# Substitutions in a minibinder against a DUF6883 protein

The target was a DUF6883 domain-containing protein from Thioalkalivibrio sp.

Target sequence: MKGMKLEALHVEDAKVRDYLLSSSHPVGRFKARFFRSLGFTEENWPELKTSLLCLGRDGMVTGPLPSDHGSKYLVSDSLTGPNGRSATVLTVWIVLEHSKTARLVTAMPGDRT

Starting binder sequence: NEEEEEAARRFFSRRFYRYLLRLLPMLERELKRRKDGESRREVREEIALVRAIIRLIRRFRAQ

All structures and binding outcomes were predicted by computation, and none was measured.

## Glutamate 30 to lysine and glutamate 46 to arginine

Predicted binding after these substitutions was greatly reduced, and the starting design remained the incumbent. The binder's Glu30 (helix 2) and Glu46 (helix 3) had formed salt bridges with target Arg29 and Lys31, respectively. The variant could not be placed reliably, possibly because both attractions became repulsions.

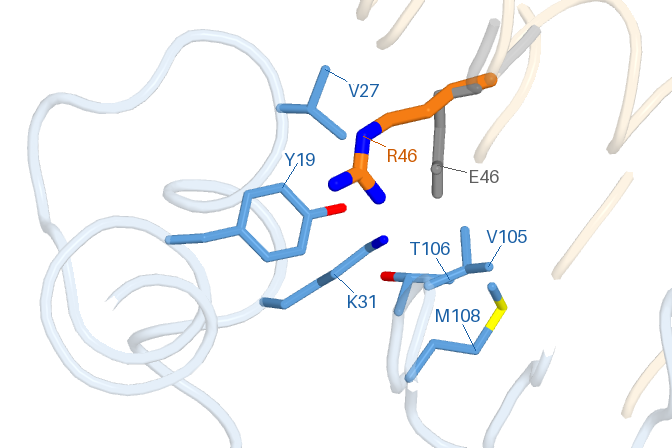
Glutamate 46 to arginine, laid onto the incumbent's pose, with the old side chain gray, the new one orange and target residues, including Val27 and Lys31, blue. Dashes in these pictures mark polar contacts in a single prediction; some don't hold up in repeat predictions, and the text doesn't count them.

## Glutamate 4 to lysine and glutamate 30 to tyrosine

This variant was predicted to bind worse than the incumbent and was dropped. Binder Glu4, in helix 1, had only grazed target Gly3, whereas Glu30 had paired with target Arg29 and rested against Phe30. Tyrosine may have fitted poorly there, but the pose was uncertain and neither substitution was tested alone.

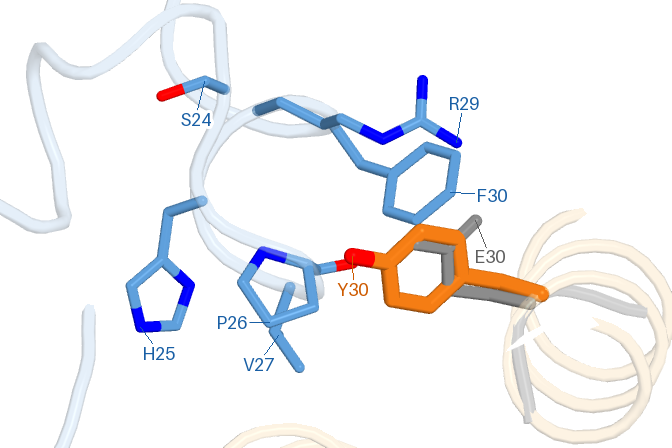
Glutamate 30 to tyrosine, laid onto the incumbent's pose, near target Pro26, Arg29 and Phe30.

## Phenylalanine 16 to lysine and glutamate 30 to valine

The binder was changed twice in helix 2, and predicted binding was impaired. Its Phe16 had lain against target Leu90, Pro109 and Gly110, a largely nonpolar patch that would offer little to a charged lysine. Valine also could not keep the salt bridge to target Arg29. No dependable pose emerged to distinguish these explanations.

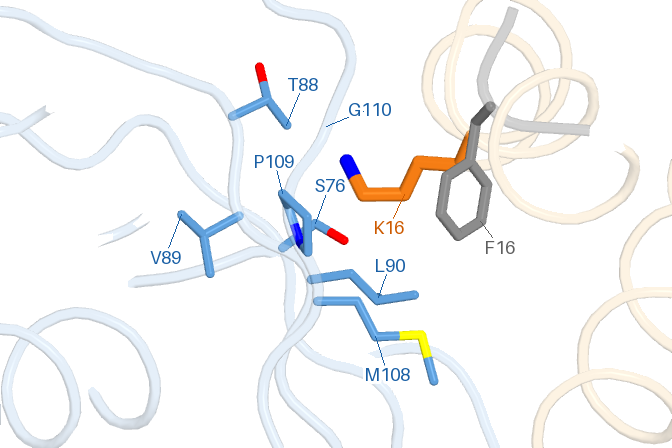
Phenylalanine 16 to lysine, beside target Leu90, Pro109 and Gly110.

## Alanine 8 to leucine and glutamate 30 to glutamine

With these substitutions, the binder's modelled hold was essentially unchanged, and the incumbent stayed. In helix 1, Ala8 had brushed target Met60, and Leu8 merely brushed target Thr62. Binder Gln30 made only glancing contact with target Pro26, Arg29 and Phe30, suggesting that the salt bridge was dispensable here. Binder Leu56 lost target Leu65, while binder Arg33 no longer sat near the like-charged target Arg29, so losses and gains may have cancelled.

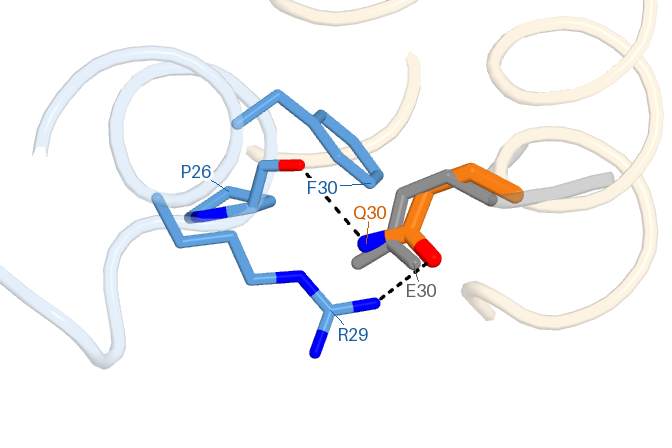
Glutamate 30 to glutamine, with target Pro26, Arg29 and Phe30.

## Serine 13 to threonine and glutamate 30 to alanine

With Thr13 and Ala30 in place, the binder was predicted to bind about as well as the incumbent, which was retained. Its loop residue Ser13 had scarcely reached target Asp111, whereas threonine packed against it and formed a hydrogen bond. Binder Ala30 kept contact with target Phe30 without the salt bridge, and binder Phe16 gained target Met108. The new contacts may have offset the lost charge pair.

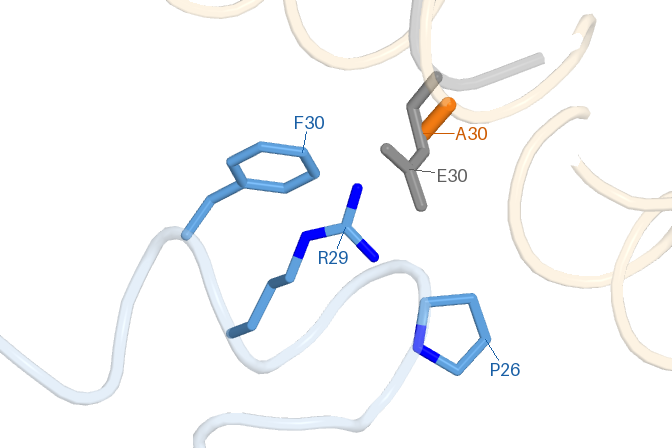
Glutamate 30 to alanine, with target Pro26, Arg29 and Phe30.

## Glutamate 42 to aspartate and glutamate 46 to glutamine

For this variant, expected binding was far weaker than the incumbent's. In binder helix 3, Glu42 had hydrogen-bonded to target His25, and Glu46 had met target Val27 and Lys31. Aspartate shortened one side chain and glutamine neutralized the other, perhaps weakening two neighboring polar links at once. The binding mode was left unresolved.

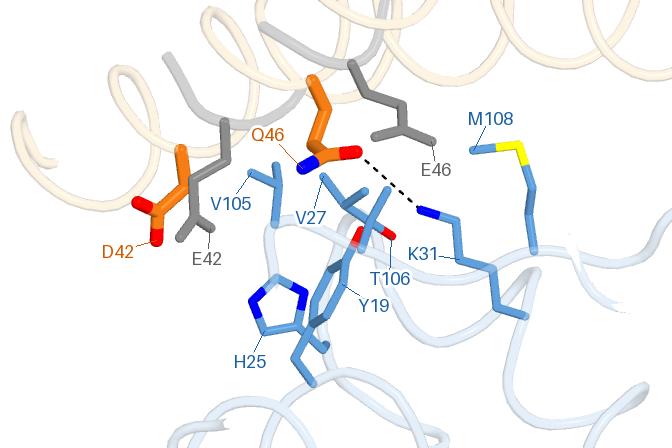
Glutamate 46 to glutamine and glutamate 42 to aspartate, near target His25, Val27 and Lys31.

## Arginine 34 to lysine and glutamate 46 to leucine

Computed binding after these substitutions fell sharply. The binder's loop residue Arg34 had leaned on target Pro26, close to the like-charged Arg29, and lysine preserved that charge. Leucine at position 46 was the larger chemical change, compatible with target Val27 but unable to pair with Lys31. Without a reliable pose, its role remained an inference.

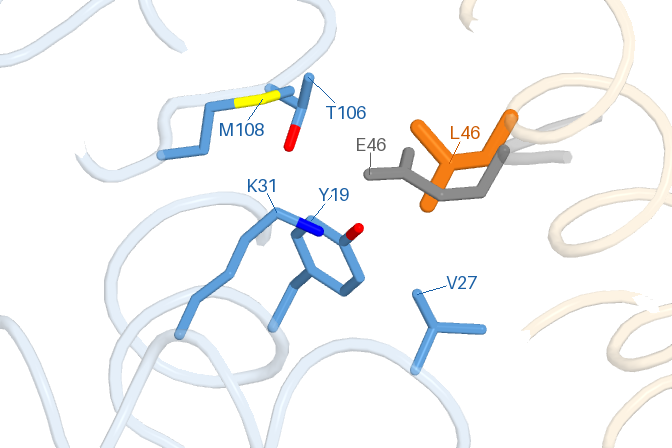
Glutamate 46 to leucine, near target Val27, Lys31 and Thr106.

## Glutamate 46 to aspartate and leucine 56 to glutamate

This variant was dropped, with far worse predicted binding and no settled pose. Aspartate kept the charge but may have been too short to engage target Val27 and Lys31. Farther along binder helix 3, Leu56 had covered target Leu65, a poor partner for a carboxylate. Either substitution could have caused the loss.

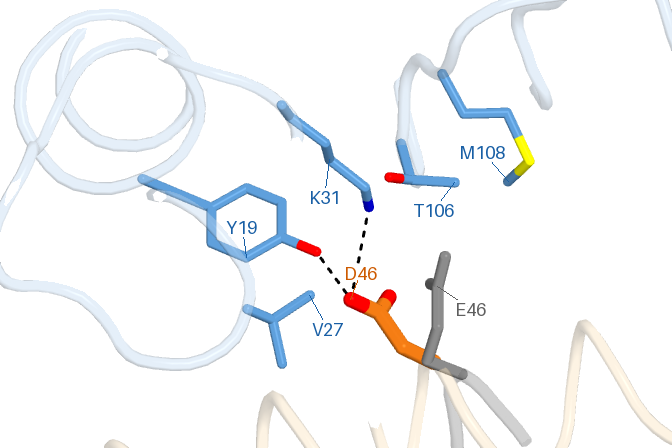
Glutamate 46 to aspartate, near target Val27, Lys31 and Thr106.

## Phenylalanine 11 to threonine and isoleucine 53 to glutamine

These substitutions were followed by severe impairment of predicted binding. Binder Phe11 (helix 1) had contacted target Ser76 and Leu90, and binder Ile53 (helix 3) had contacted target Leu74. The more polar replacements probably weakened hydrophobic packing on both helices, although the complex was too uncertain to show this.

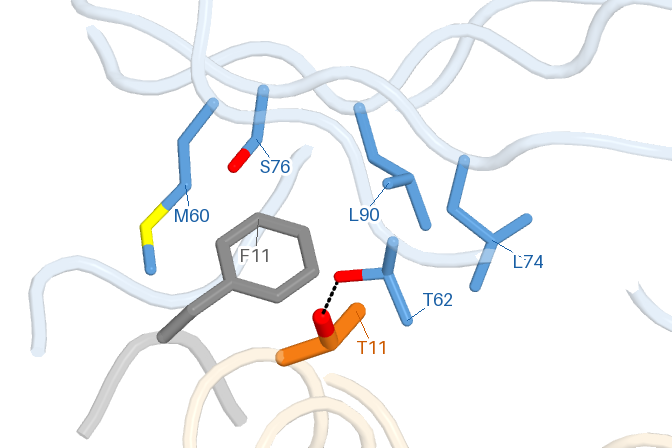
Phenylalanine 11 to threonine, with target Leu74, Ser76 and Leu90.

## Glutamate 30 to arginine and leucine 49 to glutamate

With Arg30 and Glu49, the binder's predicted hold loosened greatly, leaving the starting design as the incumbent. Arginine put a positive charge where glutamate had paired with target Arg29. In helix 3, a carboxylate replaced the leucine that had rested on target Val92. Both were plausible mismatches, and no trustworthy pose was obtained.

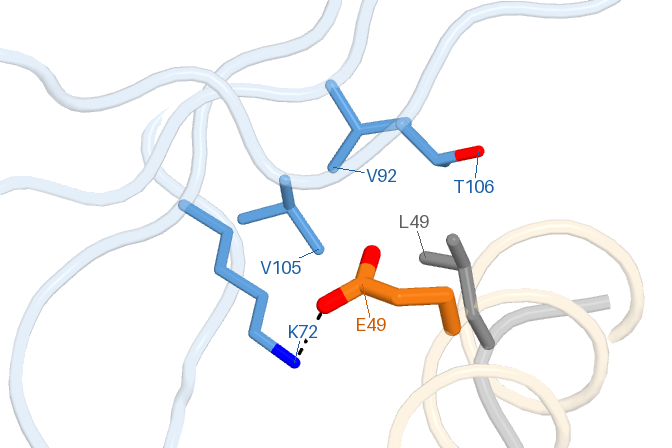
Leucine 49 to glutamate, near target Lys72, Val92 and Val105.

## Arginine 15 to glycine and valine 43 to isoleucine

With Gly15 and Ile43 in place, the binder was predicted to bind better and became the incumbent. In helix 3, Val43 had touched target Val27, and the larger isoleucine reached Pro26 as well. In helix 2, glycine gave up arginine's contact with target Thr113 and only skimmed Asp111, while binder Phe16 gained target Thr88. Fuller nonpolar packing was a plausible benefit, but neither substitution could be credited alone.

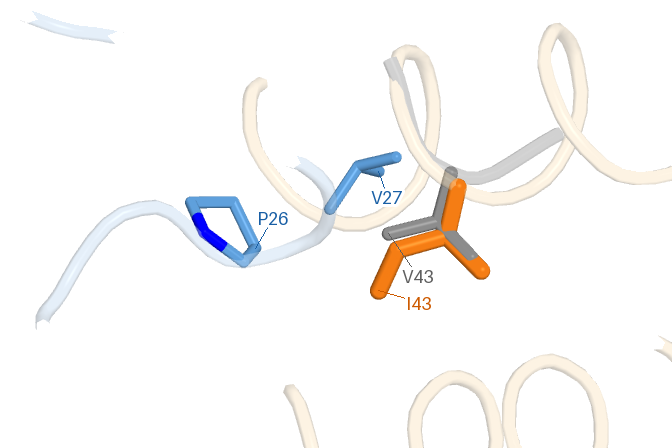
Valine 43 to isoleucine, beside target Pro26 and Val27.

## Alanine 7 to tyrosine and serine 39 to methionine

For this variant, binding was expected to be weaker than the new incumbent's, and it was discarded. Binder Tyr7 (helix 1) and Met39 (helix 3) met the same target residues as their smaller predecessors, Met60 and Pro26. Binder Ile43 lost its contact with Pro26, suggesting that the added bulk disturbed existing packing without finding new partners.

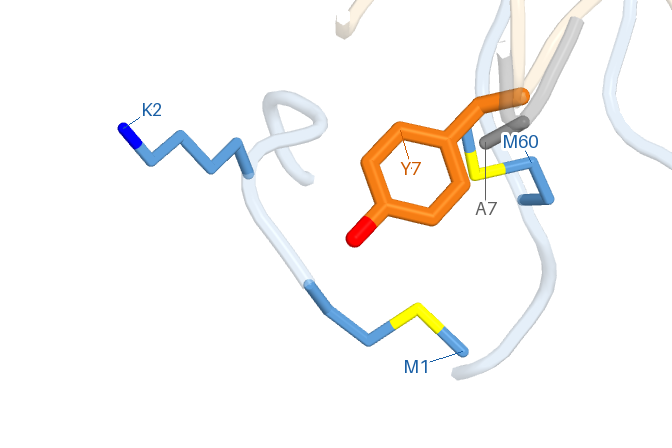
Alanine 7 to tyrosine, near target Met1, Lys2 and Met60.

## Phenylalanine 11 to isoleucine and serine 13 to threonine

Predicted binding after these substitutions was greatly improved, and both were carried forward. In the previous incumbent, Phe11 had contacted target Met60, Leu74, Ser76 and Leu90. Isoleucine kept Met60 and Ser76 and exchanged the leucines for the target's strand residues Val61 and Thr62. Binder Thr13 again hydrogen-bonded to target Asp111.

Elsewhere, binder Arg10 gained target Met60, binder Phe16 traded target Thr88 for Met108, and binder Ile53 lost Met108. Thr13 had brought no net gain alongside Ala30, so the benefit may have come from Ile11, or from Thr13 once Glu30 was retained.

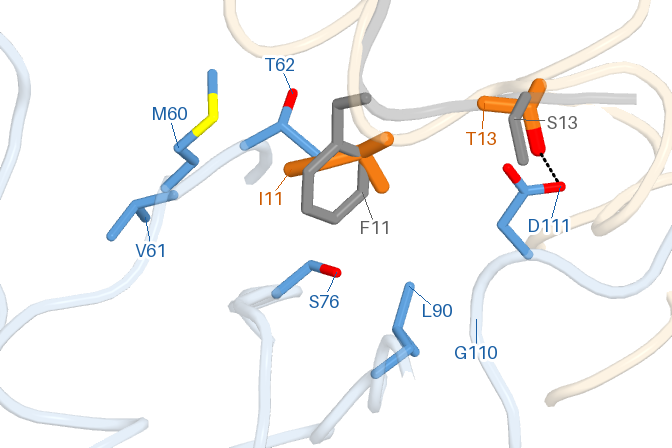
Phenylalanine 11 to isoleucine and serine 13 to threonine, with target Met60, Val61, Thr62 and Asp111.

## Glutamate 46 to histidine and leucine 56 to methionine

This variant was predicted to bind better and was kept as the incumbent. Binder His46 replaced the salt bridge to target Lys31 with a hydrogen bond and packed against Val27, Lys31 and Thr106. Binder Met56 preserved the contact with target Leu65. A ring offering both packing and a polar bond may have suited this site better than arginine, glutamine, leucine or aspartate, although each had come with a second substitution.

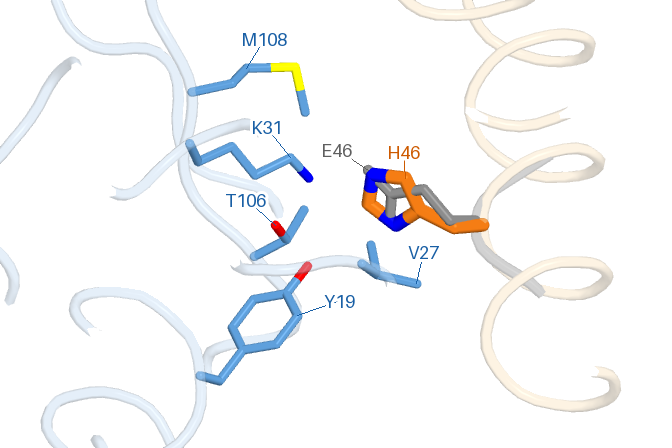
Glutamate 46 to histidine, among target Val27, Lys31 and Thr106.

## Glutamate 30 to glutamine and leucine 49 to methionine

The binder received Gln30 and Met49, predicted binding was strongly impaired, and the incumbent stood. Gln30 lost the salt bridge to target Arg29 but packed against Pro26 and Phe30 and hydrogen-bonded to the Pro26 backbone. Binder Met49 still met target Val92, and binder Ile53 gained target Leu65.

Binder Arg34 lost a hydrogen bond to the backbone of target Ser24, along with its unfavorable proximity to Arg29, and binder His46 stopped packing against target Lys31. These mixed changes did not readily explain so large a loss. Because Gln30 had been tolerated earlier, Met49 or the altered background may have mattered.

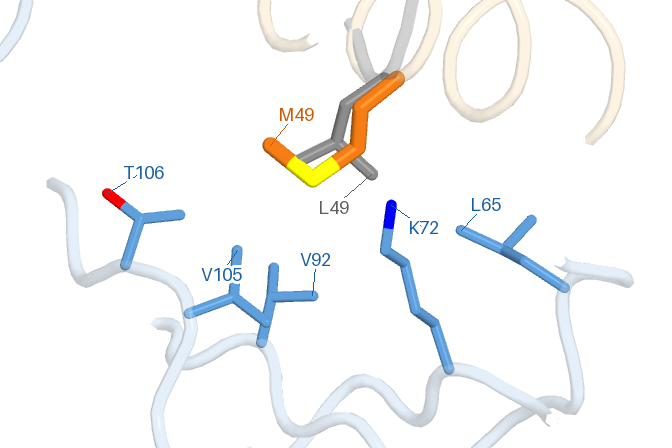
Leucine 49 to methionine, near target Leu65, Lys72 and Val92.

## Isoleucine 11 to histidine and glycine 15 to proline

With His11 and Pro15, the binder's modelled hold loosened greatly, and the variant was rejected. His11 made no stable contact where isoleucine had engaged target Met60, Val61, Thr62 and Ser76. Binder Pro15 touched target Gly110 and formed a backbone hydrogen bond with Asp111, but binder Thr13 lost Asp111. Binder Phe16 left target Met108 and gained Ser76, Thr88 and Val89. The new contacts apparently did not compensate for those lost.

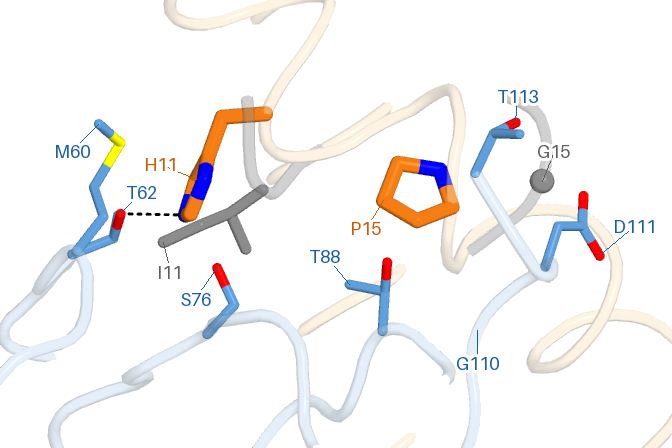
Isoleucine 11 to histidine and glycine 15 to proline, with target Met60, Thr62, Gly110 and Asp111.

## The final design and what the predictions favored

The best design combined phenylalanine 11 to isoleucine, serine 13 to threonine, arginine 15 to glycine, valine 43 to isoleucine, glutamate 46 to histidine and leucine 56 to methionine. Its interface was modelled with confidence, and its predicted binding was far better than the starting design's.

Final binder sequence: NEEEEEAARRIFTRGFYRYLLRLLPMLERELKRRKDGESRREIREHIALVRAIIRMIRRFRAQ

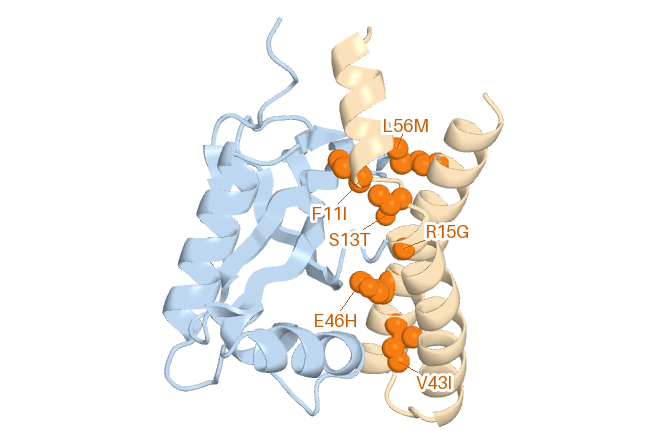
The final complex, with the target pale blue, the binder pale orange and side chains that differ from the start as orange spheres.

The predictions favored a broad nonpolar binder face, although paired substitutions left individual contributions uncertain. Ile11 lay on the target strand from Met60 to Thr62, Phe16 on target Leu90 and Met108, and Ile43 on target Pro26 and Val27. Binder Leu23, Met26 and Leu27 gathered on target Phe30, while binder Leu49, Ile53 and Met56 covered target Val92, Leu74 and Leu65, respectively.

The favored polar binder residues were Thr13 for target Asp111, Glu42 for target His25 and His46 for target Lys31. Binder Glu30, opposite target Arg29, was sometimes replaceable, but no variant lacking it improved.

The predictions argued against positive charge at binder position 30, charged or polar residues at positions 11, 16, 49, 53 and 56, and added bulk at positions 7 and 39 together. At position 46 they favored histidine or the original glutamate, both of which packed against target Val27 while offering Lys31 a polar partner.